Designing a minibinder against a thiol:disulfide interchange protein

A tryptophan beside a cysteine marks one end of the binding site on this Rhodobacter thiol:disulfide interchange protein. From there the site runs across a proline- and glycine-rich loop to a hydrophobic patch edged with polar residues.

Target: MLRLFVLYTALALCANAAPAADLSALKQGEMKKLAVFTEPLALPEIPFVDETGTRHRLADYRGKVVLLNLWATWCAPCRKEMPDIAALQAEIGGDDFTVLTVASSNRDTQAKVGAFFEKQGITQLPRMIDETERLPRALGVPGLPASFLIDRQGQIVAQLLGPADWSSPEAKAVIAALRAE

Starting binder, 70 residues: GDDLPYFDDDSLLEYLKKFFRKRFKGDKKAMRDFLKNNKVFQELMKNFKKEDPEDYKKFMEFLKDKLDNQ

Structure prediction before any mutation:
Amino acid sequence: MLRLFVLYTALALCANAAPAADLSALKQGEMKKLAVFTEPLALPEIPFVDETGTRHRLADYRGKVVLLNLWATWCAPCRKEMPDIAALQAEIGGDDFTVLTVASSNRDTQAKVGAFFEKQGITQLPRMIDETERLPRALGVPGLPASFLIDRQGQIVAQLLGPADWSSPEAKAVIAALRAE
Amino acid sequence: GDDLPYFDDDSLLEYLKKFFRKRFKGDKKAMRDFLKNNKVFQELMKNFKKEDPEDYKKFMEFLKDKLDNQ
């Protein structure tokens, strides 16, 4: 009885204990400038709003690996990378991974975000706005675009400042490592 | 609010200097509070130090200059 219970407990702990992803070993090519955090960080509790007026928080997406992308319609490098982000979401988005593109600017509106996505033929990315600009303030963002990787436990594990090809093999490898946890 | 700069693949050092000048505008208390309390930014600085120690040193000298004129 006791020996069997200990064996079940040990097996359950091993089955539930995934090794932390070694993202530092994956910093190549488009991901070379990925800043891998020395410890996971908690999510800010800052709300943002979708095109229906529904409020969201990053914690609502717990259970999925999240690529959070902070951008603005007036930000040229943000616009340049957006097709790659859309391609990533179209290819690997689903039950265990999603992209959250949040326009973090008091100059953005749903009309402006929608017009940009429609002009680019982007249908798979959310139209989220943080009009109070509180997300980049809470996250210490020095410039746009800024992207964050969030693990399934809702912890921030990495940041990438500036544009990148998020549809690259290197970006997918980083995301695959987080999904495997 | 004041618009953030956007990255065009120039150096992180230059964008950090711009960010600190524009966001804090010489308010040393706000700058100290940010550096002390923003854990995400602290993680960025740890990575910066590891990946580019020369530019990290220049940024730390920039911060010291901004804070030593108290």
């Amino acid at each position: 009885m006791l020996r069997l219970f200990v064996l079940y407990t040990a097996l359950a702990l091993c089955a539930n204990a995934a090794p932390a992803a070694d993202l530092s070993a994956l910093k190549q090519g488009e991901m070379k400038k990925l800043a891998v955090f020395t410890e996971p960080l908690a999510l800010p509790e800052i709300p943002f709003v979708d095109e229906t007026g529904t409020r969201h928080r990053l914690a609502d997406y717990r259970g999925k690996v999240v690529l959070l992308n902070l951008w603005a319609t007036w930000c040229a490098p943000c616009r340049k990378e957006m097709p790659d982000i859309a391609a990533l979401q179209a290819e690997i988005g689903g039950d265990d991974f999603t992209v959250l593109t949040v326009a973090s600017s008091n100059r953005d509106t749903q009309a402006k975000v929608g017009a940009f996505f429609e002009k680019q033929g982007i249908t798979q990315l959310p139209r989220m706005i943080d009009e109070t600009e509180r997300l980049p303030r809470a996250l210490g963002v020095p410039g746009l675009p800024a992207s964050f990787l969030i693990d399934r436990q809702g912890q921030i594990v990495a940041q990438l400042l500036g544009p990148a090809d998020w549809s690259s093999p290197e970006a997918k490898a980083v995301i695959a490592a987080l999904r495997a946890e | 609010g004041d618009d953030l700069p956007y990255f065009d693949d120039d150096s992180l050092l230059e964008y950090l200097k711009k960010f600190f000048r524009k966001r804090f505008k010489g308010d040393k208390k706000a700058m100290r509070d940010f550096l002390k309390n923003n854990k995400v930014f602290q993680e960025l600085m740890k990575n910066f130090k590891k990946e580019d120690p020369e530019d990290y040193k220049k940024f730390m000298e920039f911060l010291k200059d901004k804070l030593d004129n108290q």

Every structure here is predicted, and every binding outcome is computed from those structures, not measured. Each trial is compared with the parent, the best design so far, which stays in place unless a variant improves on it.

1. Weaker or stronger: the binder with L16Y and E43D? Result: Predicted to be much weaker. In the parent, L16 in helix 1 rests on target P142, while E43 in helix 3 lies against target F37 and L41 and hydrogen-bonds to T38. The variant cannot be placed reliably, so the bulkier tyrosine, the shorter aspartate or both could be responsible.

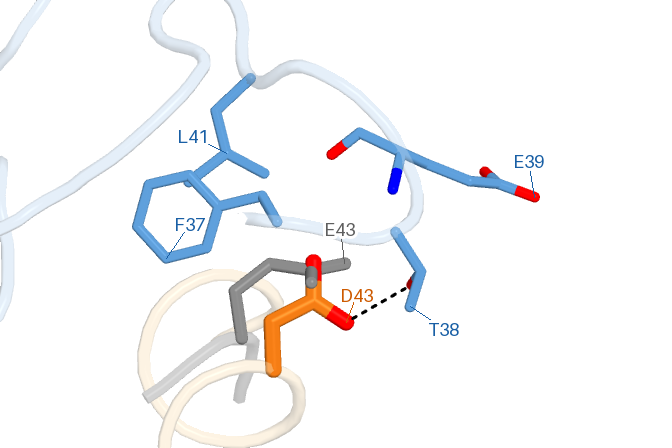
E43D near target F37, T38, E39 and L41, with the old side chain gray, the new one orange and target residues blue. In every panel, a dashed line is a polar contact in that particular model; some don't hold up in repeat predictions, and the text doesn't count them.

2. Is the F7L, E43W variant likely to gain or lose affinity? Result: Likely to lose a great deal. The parent's F7, in the N-terminal loop, covers target P142, G143, L161 and G162. No dependable bound model emerges. Tryptophan may suit the polar edge at target T38 poorly, but the changes are not separated.

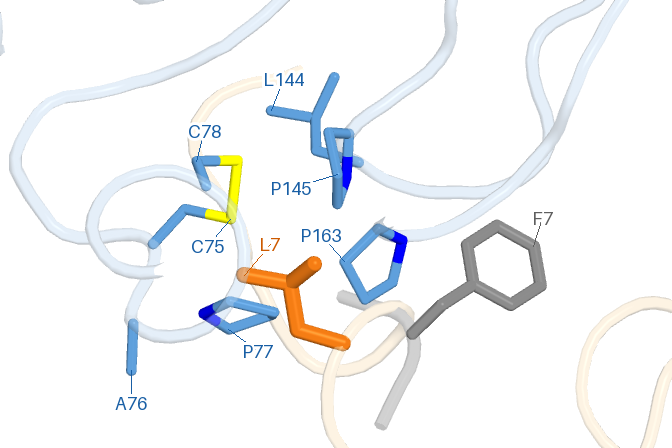
F7L, laid onto the parent's pose, near target P77, L144, P145 and P163.

3. Do D2E and K46I impair binding? Result: No; predicted binding is left intact. Either acid at loop position 2 only grazes the target. In helix 3, I46 still touches target T38 but lacks the lysine's hydrogen bond, which therefore seems dispensable.

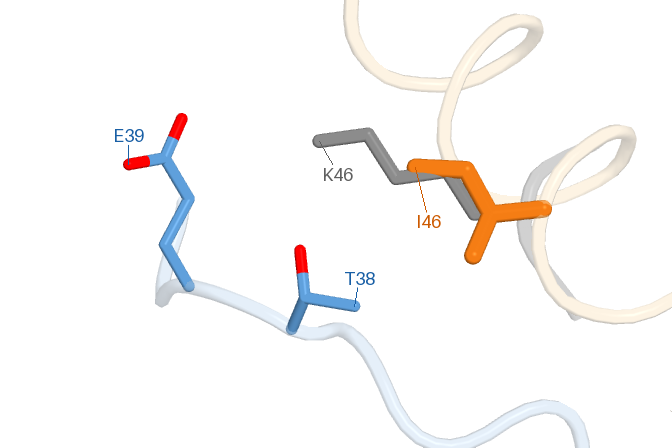
K46I beside target T38 and E39.

4. Weaker or stronger: the binder with P5E and F7L? Result: Neither, by prediction. E5 loses proline's contact with target G143 but keeps the backbone hydrogen bond to target L144. L7 retains only target L161, and binder L4 leaves target L144. That leucine is tolerated here casts suspicion on E43W in trial 2.

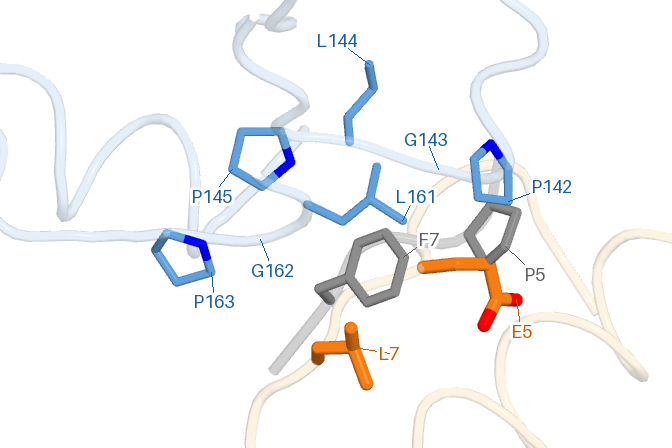
F7L and P5E along target P142, G143, L144 and L161.

5. Is the Y6F, F19I variant likely to gain or lose affinity? Result: Likely to lose heavily. Loop residue F6 keeps tyrosine's contacts with target W74, C75 and P77 and adds L144. In helix 1, I19 still meets target P142. Binder F7 slips off target G143 and L161, hinting at altered packing, but the contacts do not account for so large a drop.

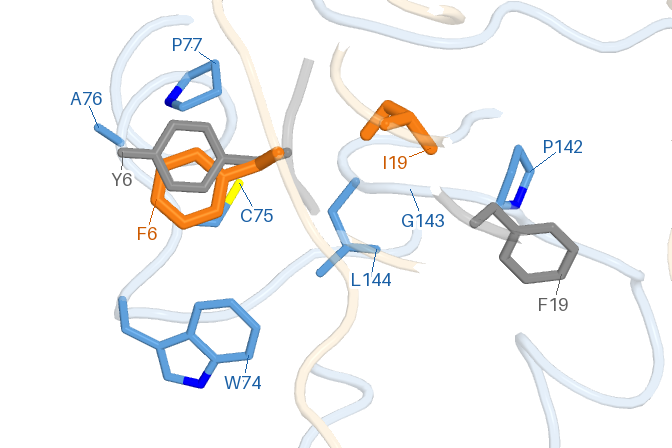
Y6F and F19I with target W74, C75, P77 and P142.

6. Do V40M and L44N impair binding? Result: Yes, severely in the prediction. In the parent's helix 3, V40 nestles among target F37, L41, L139 and F148, and L44 meets target L161. The variant has no trustworthy placement. Methionine may crowd the pocket, and asparagine would put a polar amide against a hydrophobic surface.

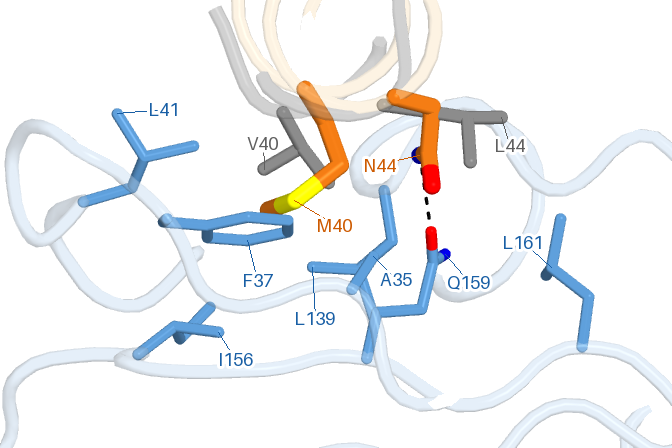
V40M and L44N near target F37, L41, L139 and L161.

7. Weaker or stronger: the binder with L16I and K46N? Result: Predicted weaker. I16 still touches target P142, while N46 loses the hydrogen bond to target T38 and only brushes it. Trial 3 gave up that bond without cost, so the cause may be the lost packing at T38 or isoleucine's different shape.

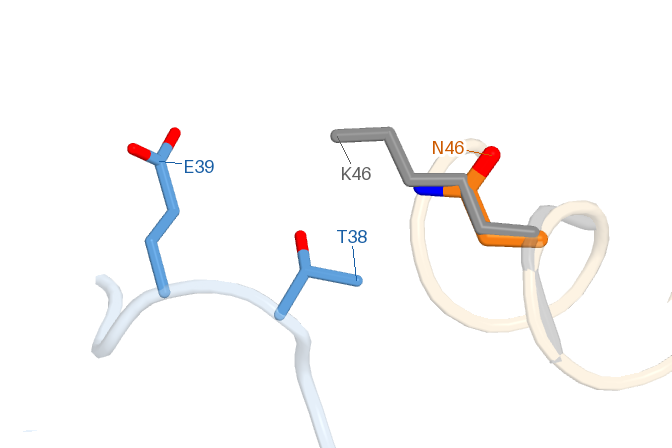
K46N beside target T38 and E39.

8. Is the E43Q, M60Q variant likely to gain or lose affinity? Result: Likely neither; affinity probably holds. Q43 keeps the hydrogen bonds to target T38 and the contacts with F37 and L41, while shedding a negative charge near target E39. Reach and hydrogen bonding appear to matter more here than charge. Position 60, in helix 4, has no lasting target contact.

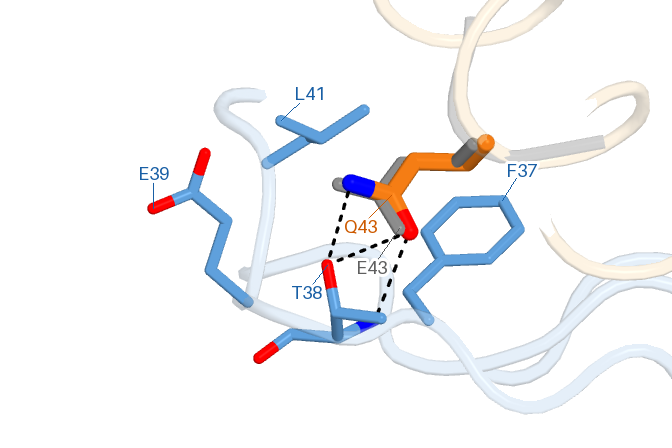
E43Q among target F37, T38, E39 and L41.

9. Do Y6V and N47H impair binding? Result: No, they improve predicted binding, and this variant becomes the parent. V6 meets target W74, C75 and P77 as tyrosine did, so a ring seems unnecessary. H47 in helix 3 stays against target A35 but drops the hydrogen bond to target K27. Binder L44 also reaches target P142, but it did so in trials 7 and 8 without a gain, leaving the improvement unexplained.

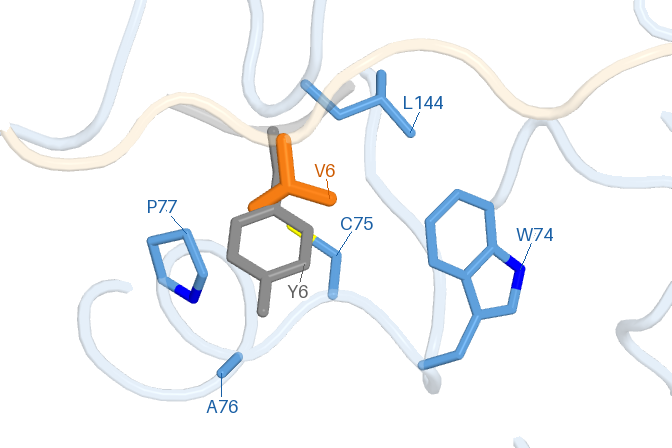
Y6V against target W74, C75 and P77.

10. Weaker or stronger: the binder with D9G and L63I? Result: Neither is predicted. Loop position 9 and position 63 in helix 4 make no persistent target contact, before or after. Binder H47 picks up a hydrogen bond to target K27, with no evident benefit.

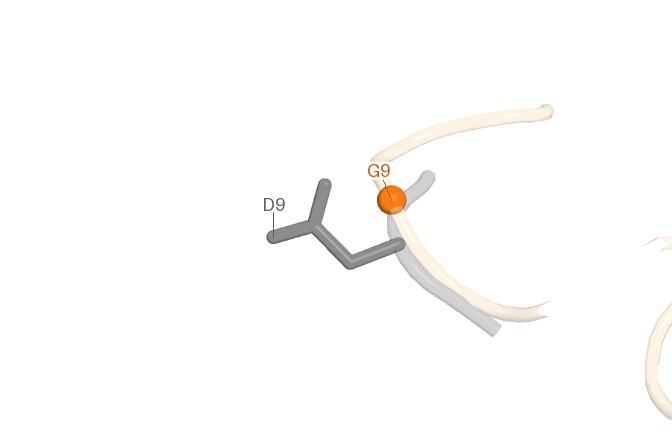
D9G, with no target residue near enough to draw.

11. Is the D3E, F20I variant likely to gain or lose affinity? Result: Probably neither. In the N-terminal loop, E3 preserves the salt bridge to target R107. It loses contact with target W74 but also moves clear of the like-charged target E133. Position 20 in helix 1 stays off the interface.

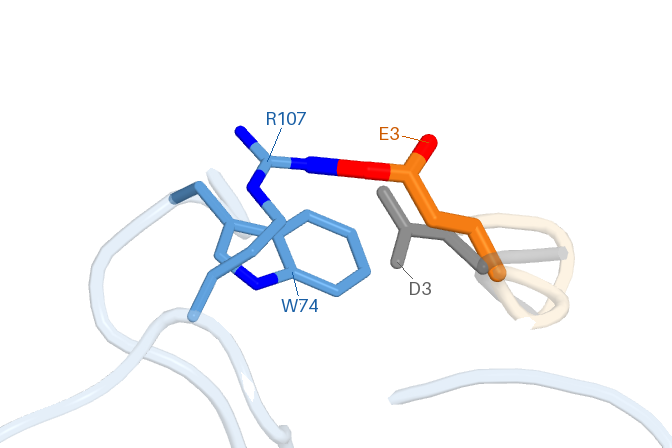
D3E beside target W74 and R107.

12. Do E43R and E51F impair binding? Result: Yes, predicted binding falls sharply. R43 forms a salt bridge with target E39 but gives up the hydrogen bonds to target T38, as does binder K46. F51 in helix 3 forfeits the salt bridge to target K27 and merely skims K32. The new charge pair apparently cannot make up for these losses.

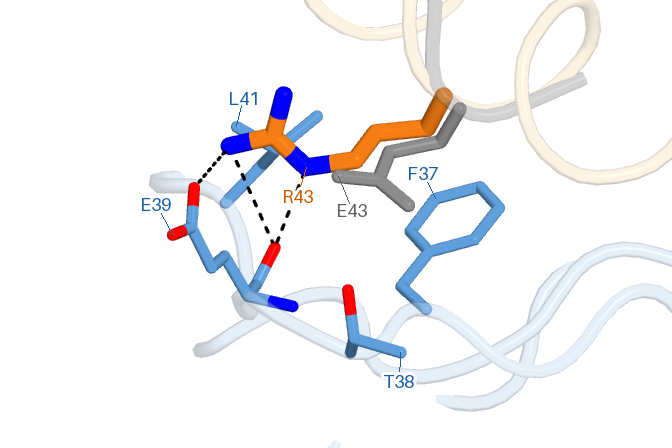
E43R among target F37, T38, E39 and L41.

13. Weaker or stronger: the binder with D3E and K22R? Result: Predicted to be about equal. E3 again pairs with target R107 and leaves W74, suggesting that either acid can supply the salt bridge. Position 22 in helix 1 keeps its positive charge and has no regular partner on the target.

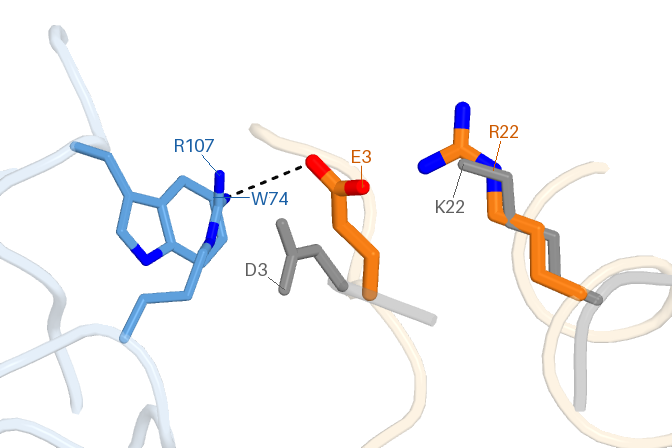
D3E and K22R, with target W74 and R107.

14. Is the P5H, V40I variant likely to gain or lose affinity? Result: Likely to lose affinity. H5 keeps the backbone bond to target L144, but the loop shifts: binder D3 abandons target W74 and R107 for R137. I40 retains target F37, L41 and L139 but loses F148. Either the loop shift or a poorer pocket fit could be the cause.

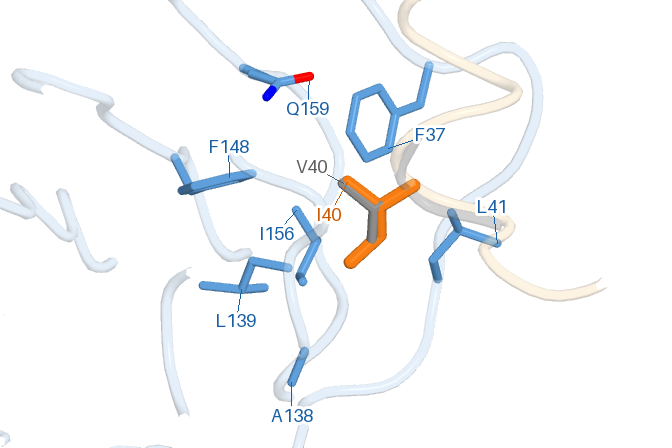
V40I among target F37, L41, L139 and F148.

15. Do D3E and Y15V impair binding? Result: No, predicted binding improves, and the variant becomes the parent. E3 lies against target W74 and R107, keeping the salt bridge and avoiding target E133. In helix 1, V15 lightly touches target P142 and G143, where tyrosine grazed only P142. D3E brought no gain in trials 11 and 13, which points to Y15V or the combination.

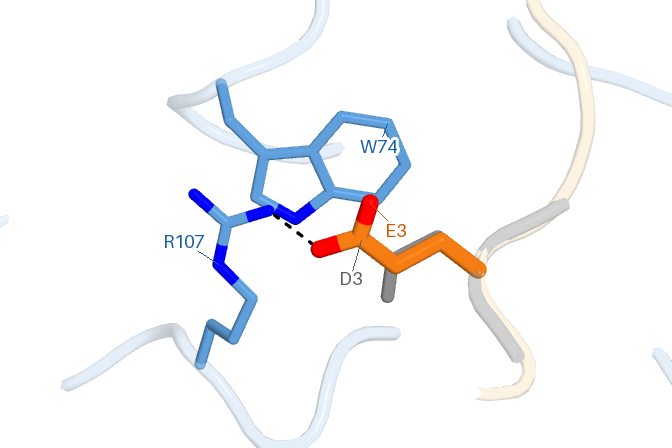
D3E beside target W74 and R107.

16. Weaker or stronger: the binder with F34Q and E43D? Result: Much weaker in the prediction. F34 in helix 2 covered target G140, which Q34 scarcely reaches. D43 still hydrogen-bonds to target T38 but no longer packs against it, and binder K46 loses its bond there. E43D also featured in trial 1, making it suspect, though the lost aromatic cover may matter too.

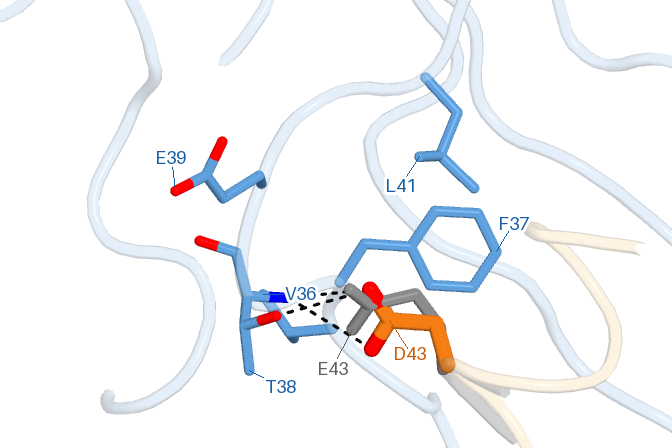
E43D near target F37, T38, E39 and L41.

17. Is the V15I, E54D variant likely to gain or lose affinity? Result: Likely neither. I15 makes firmer contact with target P142 than valine does, without a predicted gain, so either branched side chain seems to serve. Position 54 in helix 4 remains away from the target.

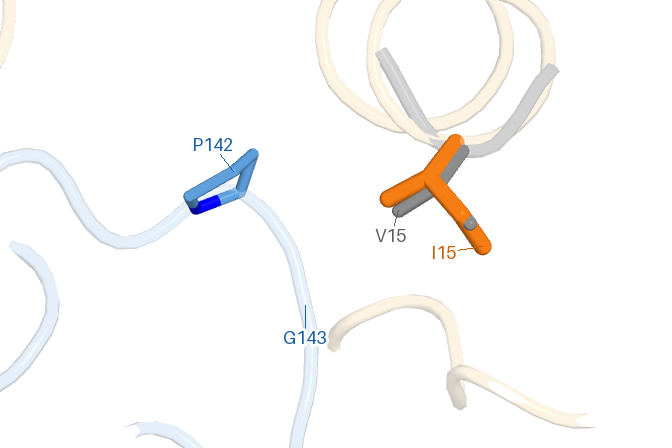
V15I beside target P142 and G143.

The best design comes from trial 15 and carries D3E, Y6V, Y15V and N47H. It is predicted to bind far better than the start, with a confidently modelled interface.

Final binder: GDELPVFDDDSLLEVLKKFFRKRFKGDKKAMRDFLKNNKVFQELMKHFKKEDPEDYKKFMEFLKDKLDNQ

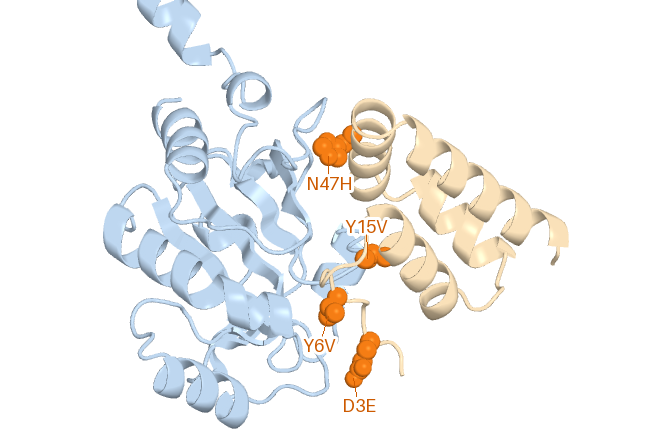
The final complex, with the target pale blue, the binder pale orange and the changed side chains as orange spheres.

What does this target want from a binder? In the N-terminal loop, the predictions favor an acid at position 3 for target R107, a hydrophobic side chain as small as valine at 6 for target W74, C75 and P77, and backbone hydrogen bonds from 5 and 7 to target L144. Around target P142 and G140, they favor hydrophobic cover from binder L16, F19 and F34, with valine or isoleucine at 15.

In helix 3, they favor valine at 40 for the pocket by target F37 and F148, leucine at 44 for target L161, and glutamate or glutamine at 43 to hydrogen-bond with target T38. The best design also has H47 against target A35 and E51 paired with target K27.

Because the changes come in pairs, individual blame is uncertain. Still, the predictions argue against aspartate, tryptophan or arginine at binder position 43, larger side chains at 40, polar ones at 34 or 44, and reshaping 16 or 19.